The target was a carrier domain-containing protein from Helicobacter: MEKIYKKLQDILELDVINDKDLLEDFEDWDSLSIITLITFLDKEYGIVLYTNEIKSAKTVGDLVALIQKKR

The starting nanobody, numbered sequentially along its chain, was: QVQLQESGGGLVQAGGSLRLSCAASGGTFSDYIMGWFRQAPGKEREFVAASNESGSRTYYADSVRGRFTISRDNAKNTVYLEMNSLKPEDTAVYYCAAIDVNQGYVRNDGGFGFWGQGTQVTVSS

Predicted complex (target, then binder):
Amino acid sequence: MEKIYKKLQDILELDVINDKDLLEDFEDWDSLSIITLITFLDKEYGIVLYTNEIKSAKTVGDLVALIQKKR
Amino acid sequence: QVQLQESGGGLVQAGGSLRLSCAASGGTFSDYIMGWFRQAPGKEREFVAASNESGSRTYYADSVRGRFTISRDNAKNTVYLEMNSLKPEDTAVYYCAAIDVNQGYVRNDGGFGFWGQGTQVTVSS
Repeated sequence: MEKIYKKLQDILELDVINDKDLLEDFEDWDSLSIITLITFLDKEYGIVLYTNEIKSAKTVGDLVALIQKKR
Repeated sequence: QVQLQESGGGLVQAGGSLRLSCAASGGTFSDYIMGWFRQAPGKEREFVAASNESGSRTYYADSVRGRFTISRDNAKNTVYLEMNSLKPEDTAVYYCAAIDVNQGYVRNDGGFGFWGQGTQVTVSS
């Protein structure tokens, strides 16, 4: 869990991140961030995620919950 | 679809610099996120750097941040990796990679669908 939040903060270049934050409000939430996250999750946890699954998450909390469900 | 060919590898002394190039042919280059990966002997392939489709955003592995710079020239269908302050631990085969995010699936091999053949970089102490 902590690694996932840290990775999101690193990808999005944020000092603080909250579960209620809308992903679409982050300027840096784009195709590069999605691919970078997918690559990290696959390498680190063996999780297979599709871009459309990632794009369906509205908040940071929704995204983290999606990732946890795949673990 | 897209074919990738790396060049620019070689032998360099620690502290030195080297610039890798990756020429793309086929497909529409501006549709792809471009990345660099590397694999040292006996180790798994690891992410180095990536550039979004336009080159306006980049992302780096912690081990190379501040030393390496990815860039791309969409008019020349080419992506580059400028490597500065090289260390012996940077010794690896470096691979260029490309993915069209709209294709919807990313595999465990770094999430990129197309790969070059690799170019060897050796950093001597």

Every structure, and every verdict on whether an edit strengthened, weakened or preserved binding, came from computation rather than measurement.

We began with the binder edits Val106Tyr/Asp109Ser, in CDR3. Val106 had no steady partner, and Asp109 only grazed the target's Asp42. The calculation strongly disfavored the pair against the reference, the best design so far, which remained the starting nanobody. No reliable pose emerged, and those sparse contacts did not explain the loss.

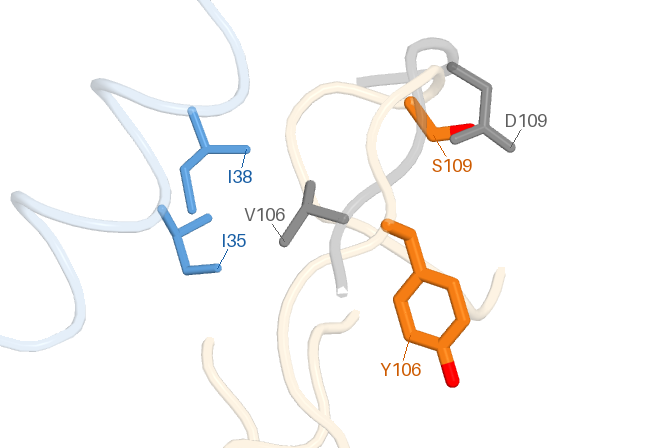
Val106Tyr/Asp109Ser overlaid on the reference pose near target Ile35 and Ile38, with old side chains gray, new ones orange and target residues blue. In every panel, a dashed line is a polar contact in that particular model; some don't hold up in repeat predictions, and the text doesn't count them.

Round two made Gly104Asn/Val106Tyr, where the glycine had brushed target Tyr50 and Thr51. It was disfavored. Asn104 hydrogen-bonded to target Thr51 and Asn52, and Tyr106 lay against target Val48 and Tyr50, but the binder's Phe37, Arg57 and Tyr59 each lost packing. The new grip may have displaced a more useful one.

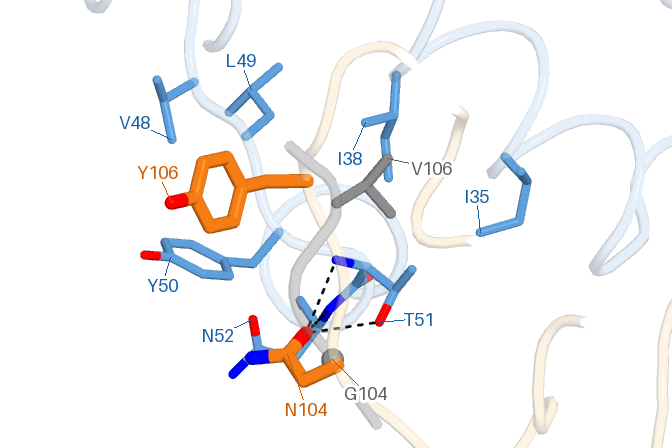
Gly104Asn/Val106Tyr beside target Val48, Tyr50, Thr51 and Asn52.

Next came Glu53Leu/Arg107Asn. In CDR2, Glu53 had hydrogen-bonded to target Ser31, while Arg107 in CDR3 just reached target Asp42. This was heavily disfavored, with no dependable pose. Leucine's side chain cannot hydrogen-bond, which perhaps contributed.

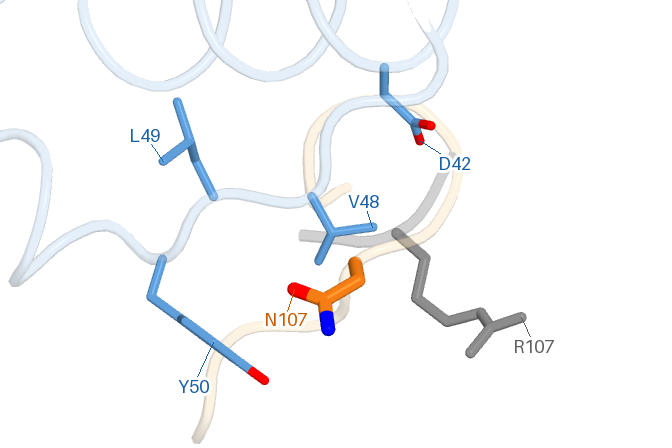
Arg107Asn overlaid on the reference pose near target Asp42 and Tyr50.

Round four tried Arg57Tyr/Thr58Val/Val101Thr. Arg57, in CDR2, had formed salt bridges with target Asp28 and Asp30, Thr58 had skimmed target Leu32, and Val101, in CDR3, had rested on target Ser31, Ile35 and Thr51. The calculation disfavored the set by a wide margin and could not place it confidently. Removing a positive charge beside two aspartates was a plausible cause.

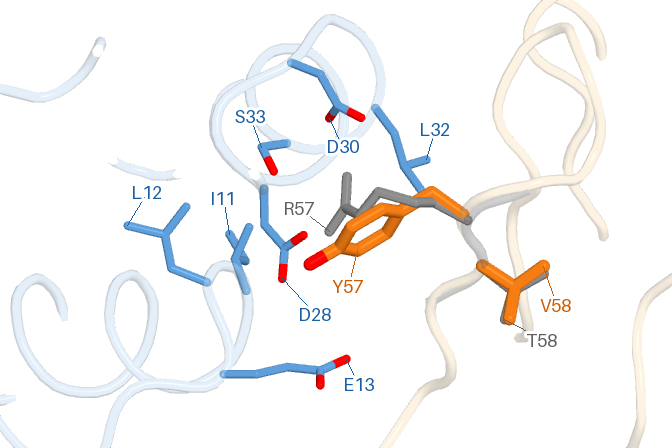
Arg57Tyr/Thr58Val overlaid on the reference pose near target Asp28, Asp30 and Leu32.

Arg57Pro/Phe112Tyr replaced the same arginine, along with a CDR3 ring that lay on target Ile35. It was strongly disfavored, and the pose was uncertain. Proline offers no charge and might also have distorted CDR2.

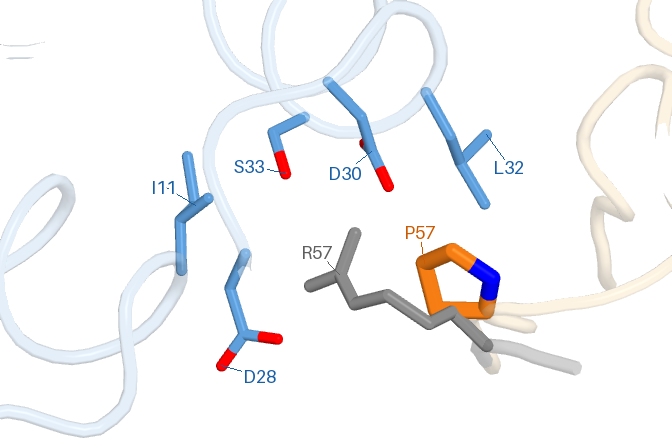
Arg57Pro near target Asp28, Asp30 and Leu32.

Round six made Val101Pro/Tyr105Met/Phe112Tyr, all in CDR3. Val101 and Phe112 had shared target Ile35, and Tyr105 had leaned on target Tyr50. The calculation favored this design, which became the reference. Pro101 kept only target Ser31, Met105 reached target Val48 and Tyr50, and Tyr112 had no steady partner, while the binder's Gly110 lost its backbone hydrogen bond to target Thr39. The contacts hardly explained the gain. Proline may have stiffened the loop, but no edit was tested alone.

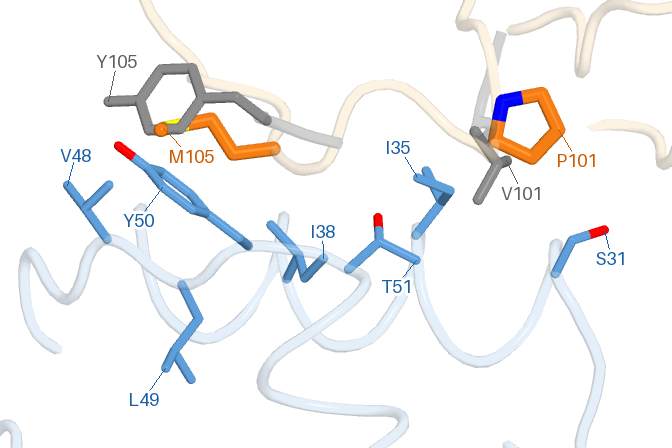
Val101Pro/Tyr105Met beside target Ser31, Ile35, Val48 and Tyr50.

On that background came Tyr59Phe/Pro101Glu. Tyr59, in CDR2, had hydrogen-bonded to target Lys7 and Asp10 and packed against target Asp10, Ile11 and Thr36; Pro101 had touched target Ser31. The pair was disfavored. Phe59 preserved the packing without the hydrogen bonds, and Glu101 gained a bond to target Ser31. That apparently failed to repay the loss of the hydroxyl, the proline or both.

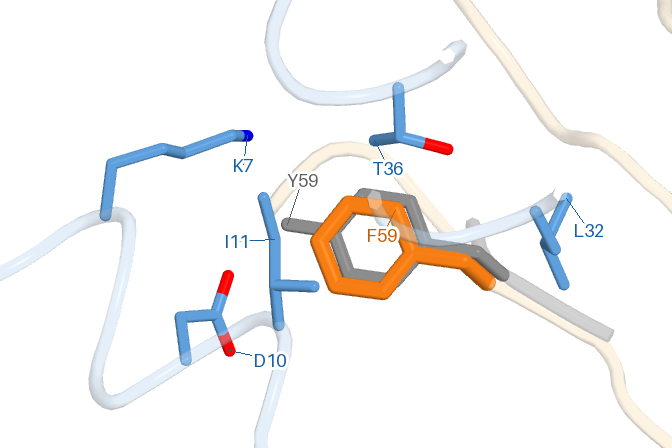
Tyr59Phe among target Lys7, Asp10, Ile11 and Thr36.

Round eight, Arg57Met/Thr58Ser, changed the salt-bridging arginine and its neighbor near target Leu32. The calculation strongly disfavored it. Met57 still lay against target Asp28 and Asp30, but without salt bridges, and the binder's Phe37, Tyr59 and Ile99 lost packing. A long side chain seemed a poor substitute for a charged one.

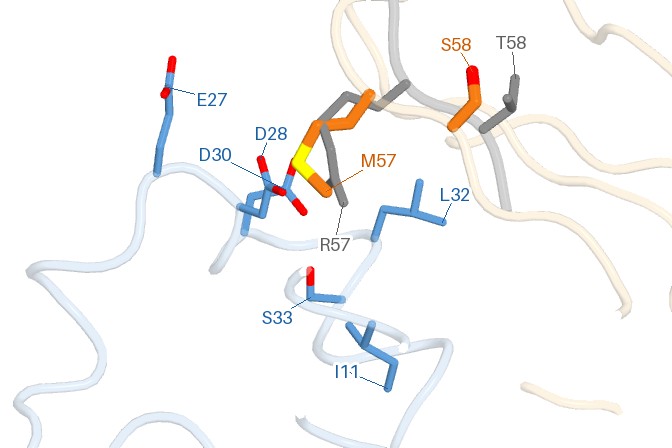
Arg57Met/Thr58Ser beside target Asp28, Asp30 and Leu32.

Arg57Thr/Tyr59Asp then altered both the partner of target Asp28 and Asp30 and the partner of target Lys7 and Asp10. The result was heavily disfavored, with no trustworthy pose. Besides erasing those interactions, it probably brought negative charge toward an acidic surface.

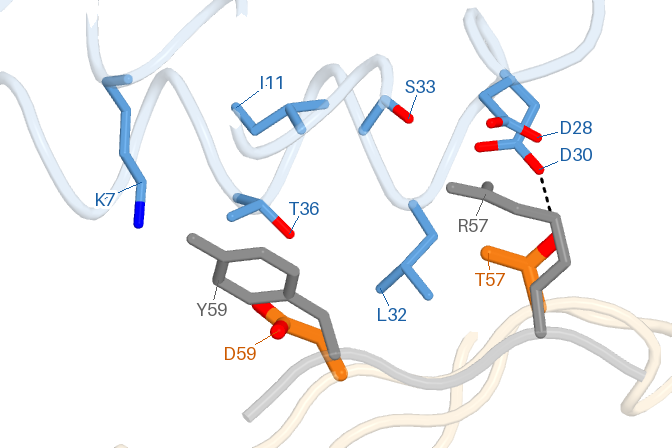
Arg57Thr/Tyr59Asp near target Lys7, Asp28 and Asp30.

Round ten revisited those salt bridges and hydrogen bonds with Arg57Met/Tyr59Phe. Strongly disfavored, it could not be placed reliably. The new residues retained much of the bulk, suggesting that the polar tips mattered.

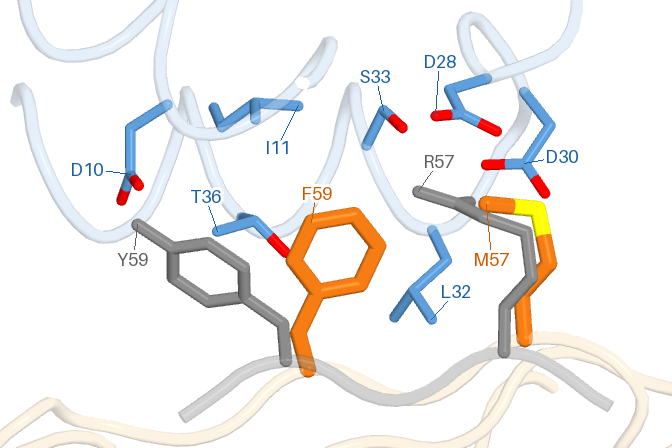
Arg57Met/Tyr59Phe near target Asp10, Asp28 and Asp30.

Ile33Glu/Thr58Arg/Asn108Arg spanned all three CDRs. Ile33 had nestled against target Ser31, Leu32 and Ile35, Thr58 had grazed target Leu32, and the backbone of Asn108 had hydrogen-bonded to target Asp42. The calculation disfavored this sharply and found no convincing pose. A charge against hydrophobic side chains was one likely cost, although either arginine could have contributed.

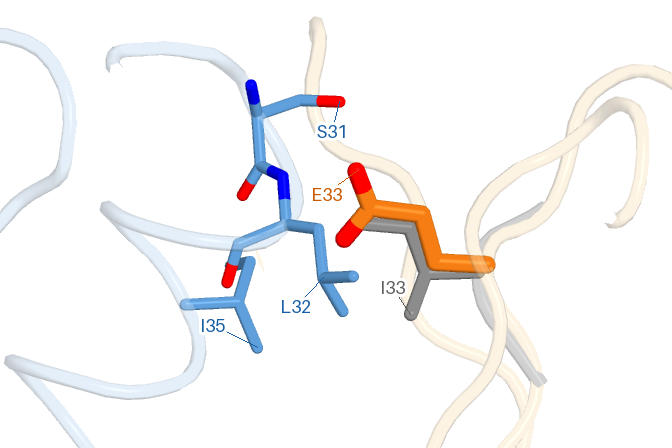
Ile33Glu overlaid on the reference pose at target Ser31, Leu32 and Ile35.

Round twelve made Asn52Val/Arg57Tyr/Tyr59Ser in CDR2, where Asn52 had rested on target Leu32 and the other two had engaged the target's aspartates. It was disfavored by a large margin, leaving the pose unresolved. Losing the charge at 57 and the ring at 59 probably removed too much support.

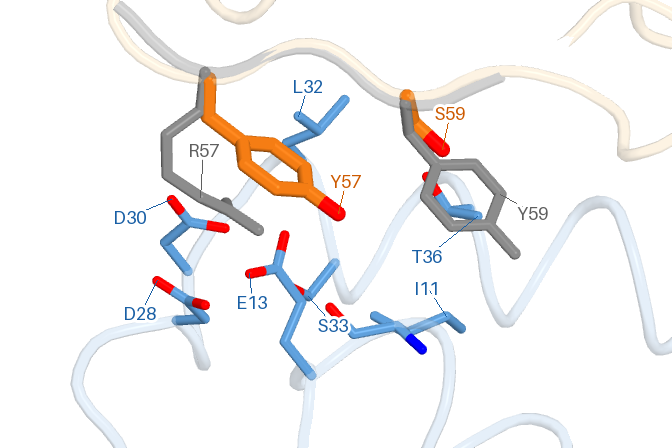
Arg57Tyr/Tyr59Ser overlaid on the reference pose near target Ile11, Asp28 and Asp30.

In Ala50Glu/Pro101Leu, the CDR2 alanine had only just met target Leu32, and the proline had sat on target Ser31. The calculation strongly disfavored the pair. No reliable pose was available, but crowding, a buried charge or a looser CDR3 could each have been responsible.

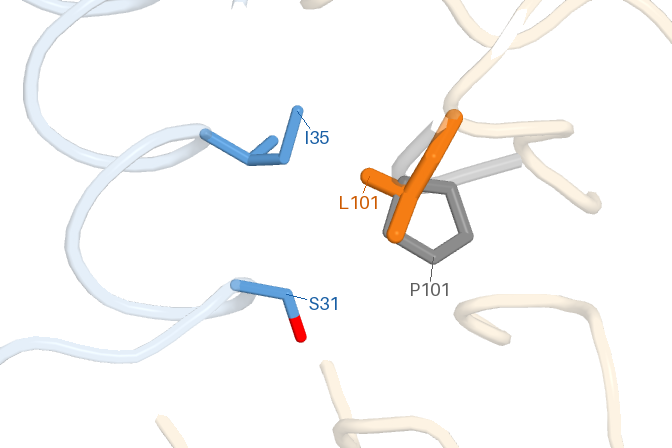
Pro101Leu near target Ser31 and Ile35.

Round fourteen tried Ile33Val/Arg57Leu/Val106Ile. Ile33 and, in this reference, Val106 both contacted target Ile35, while Arg57 held its salt bridges. The variant was heavily disfavored and had no settled pose. Two edits were conservative, so suspicion fell mainly on the loss of arginine.

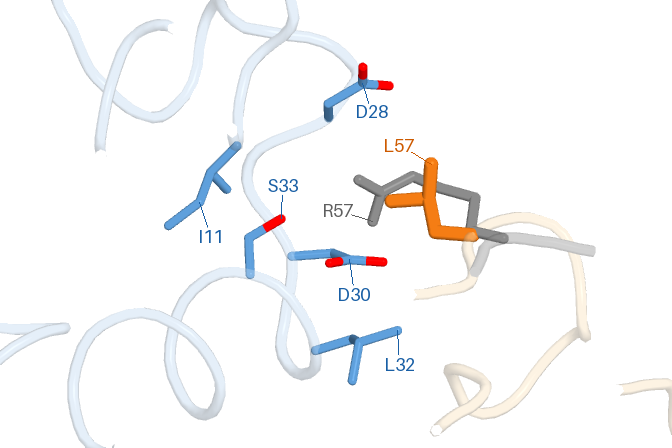
Arg57Leu near target Asp28, Asp30 and Leu32.

Ala50Ser/Tyr59Met/Val106Asp followed. Ala50 had brushed target Leu32, Tyr59 had bonded to target Lys7 and Asp10, and Val106 had touched target Ile35. The calculation disfavored it. Ser50 stayed marginal, Met59 packed against target Ile11, Leu32 and Thr36 without hydrogen bonds, and Asp106 found no steady partner. New hydrogen bonds from the binder's Arg57 apparently did not compensate.

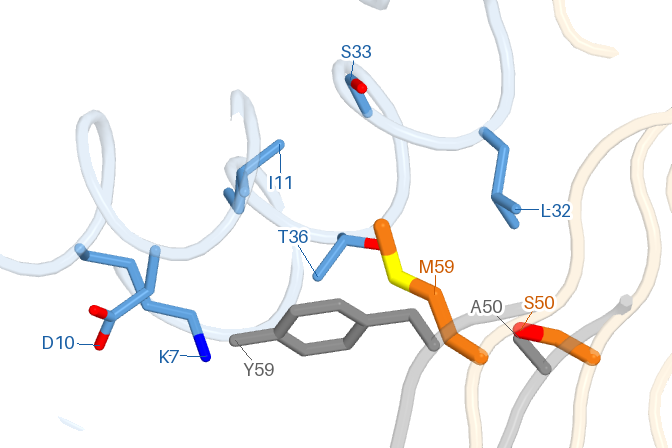
Ala50Ser/Tyr59Met among target Lys7, Asp10, Leu32 and Thr36.

Round sixteen applied Val106Tyr/Asp109Ser to the round-six design, in which Val106 lay on target Ile35 and Asp109 had no stable contact. It was favored and became the reference. Tyr106 and Ser109 only skimmed target Tyr50 and Asp42, respectively, but the binder's Gly110 regained its bond to target Thr39. Since the same pair had been strongly disfavored in round one, its effect presumably depended on how the intervening edits shaped CDR3.

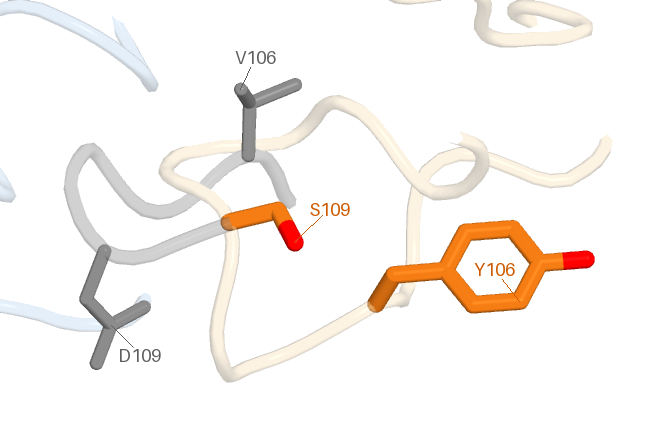
Val106Tyr/Asp109Ser, with the previous binder overlaid on the new pose.

From there, Gly104Asn/Met105Tyr replaced a glycine that grazed target Thr51 and a methionine resting on target Tyr50. The calculation favored the pair, and it was kept. Neither new residue made a steady contact, so the gain had no direct explanation; an effect on loop shape was possible.

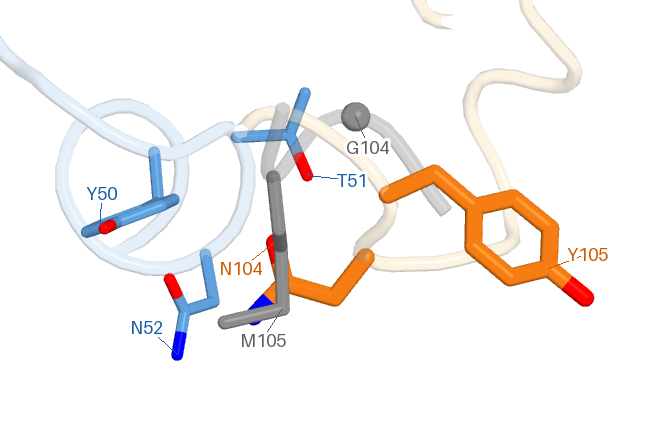
Gly104Asn/Met105Tyr near target Tyr50, Thr51 and Asn52.

That design was the best overall, strongly favored over the start. With position 105 back to tyrosine, it carried Val101Pro/Gly104Asn/Val106Tyr/Asp109Ser/Phe112Tyr, and its interface was confidently predicted: QVQLQESGGGLVQAGGSLRLSCAASGGTFSDYIMGWFRQAPGKEREFVAASNESGSRTYYADSVRGRFTISRDNAKNTVYLEMNSLKPEDTAVYYCAAIDPNQNYYRNSGGYGFWGQGTQVTVSS

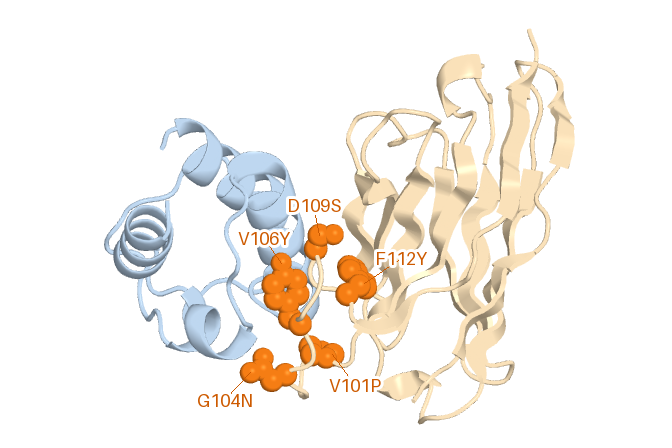
The final complex, with the target pale blue, the binder pale orange and side chains differing from the start as orange spheres.

So what did this target want? The predictions favored arginine at binder position 57, facing target Asp28 and Asp30, and tyrosine at 59, supplying both packing and hydrogen bonds to target Lys7 and Asp10. Every replacement of either was disfavored, although always alongside other edits. The binder's Arg65 added a salt bridge to target Asp10.

The favored models also covered the target's Leu32, Ile35 and Thr39 with mostly hydrophobic or aromatic side chains, notably the binder's Ile33, Phe37, Phe47, Ile99 and Tyr112. In CDR3, Pro101 met target Ser31, Tyr106 met target Tyr50, and the Gly110 backbone bonded to target Thr39 and Asp42.

All the predicted gains came from combinations of CDR3 edits, and context could reverse their effect. The predictions argued against neutralizing binder position 57, giving up the tyrosine at 59, placing acidic residues near target Leu32 and Ile35, or adding peripheral contacts at the expense of the central packing.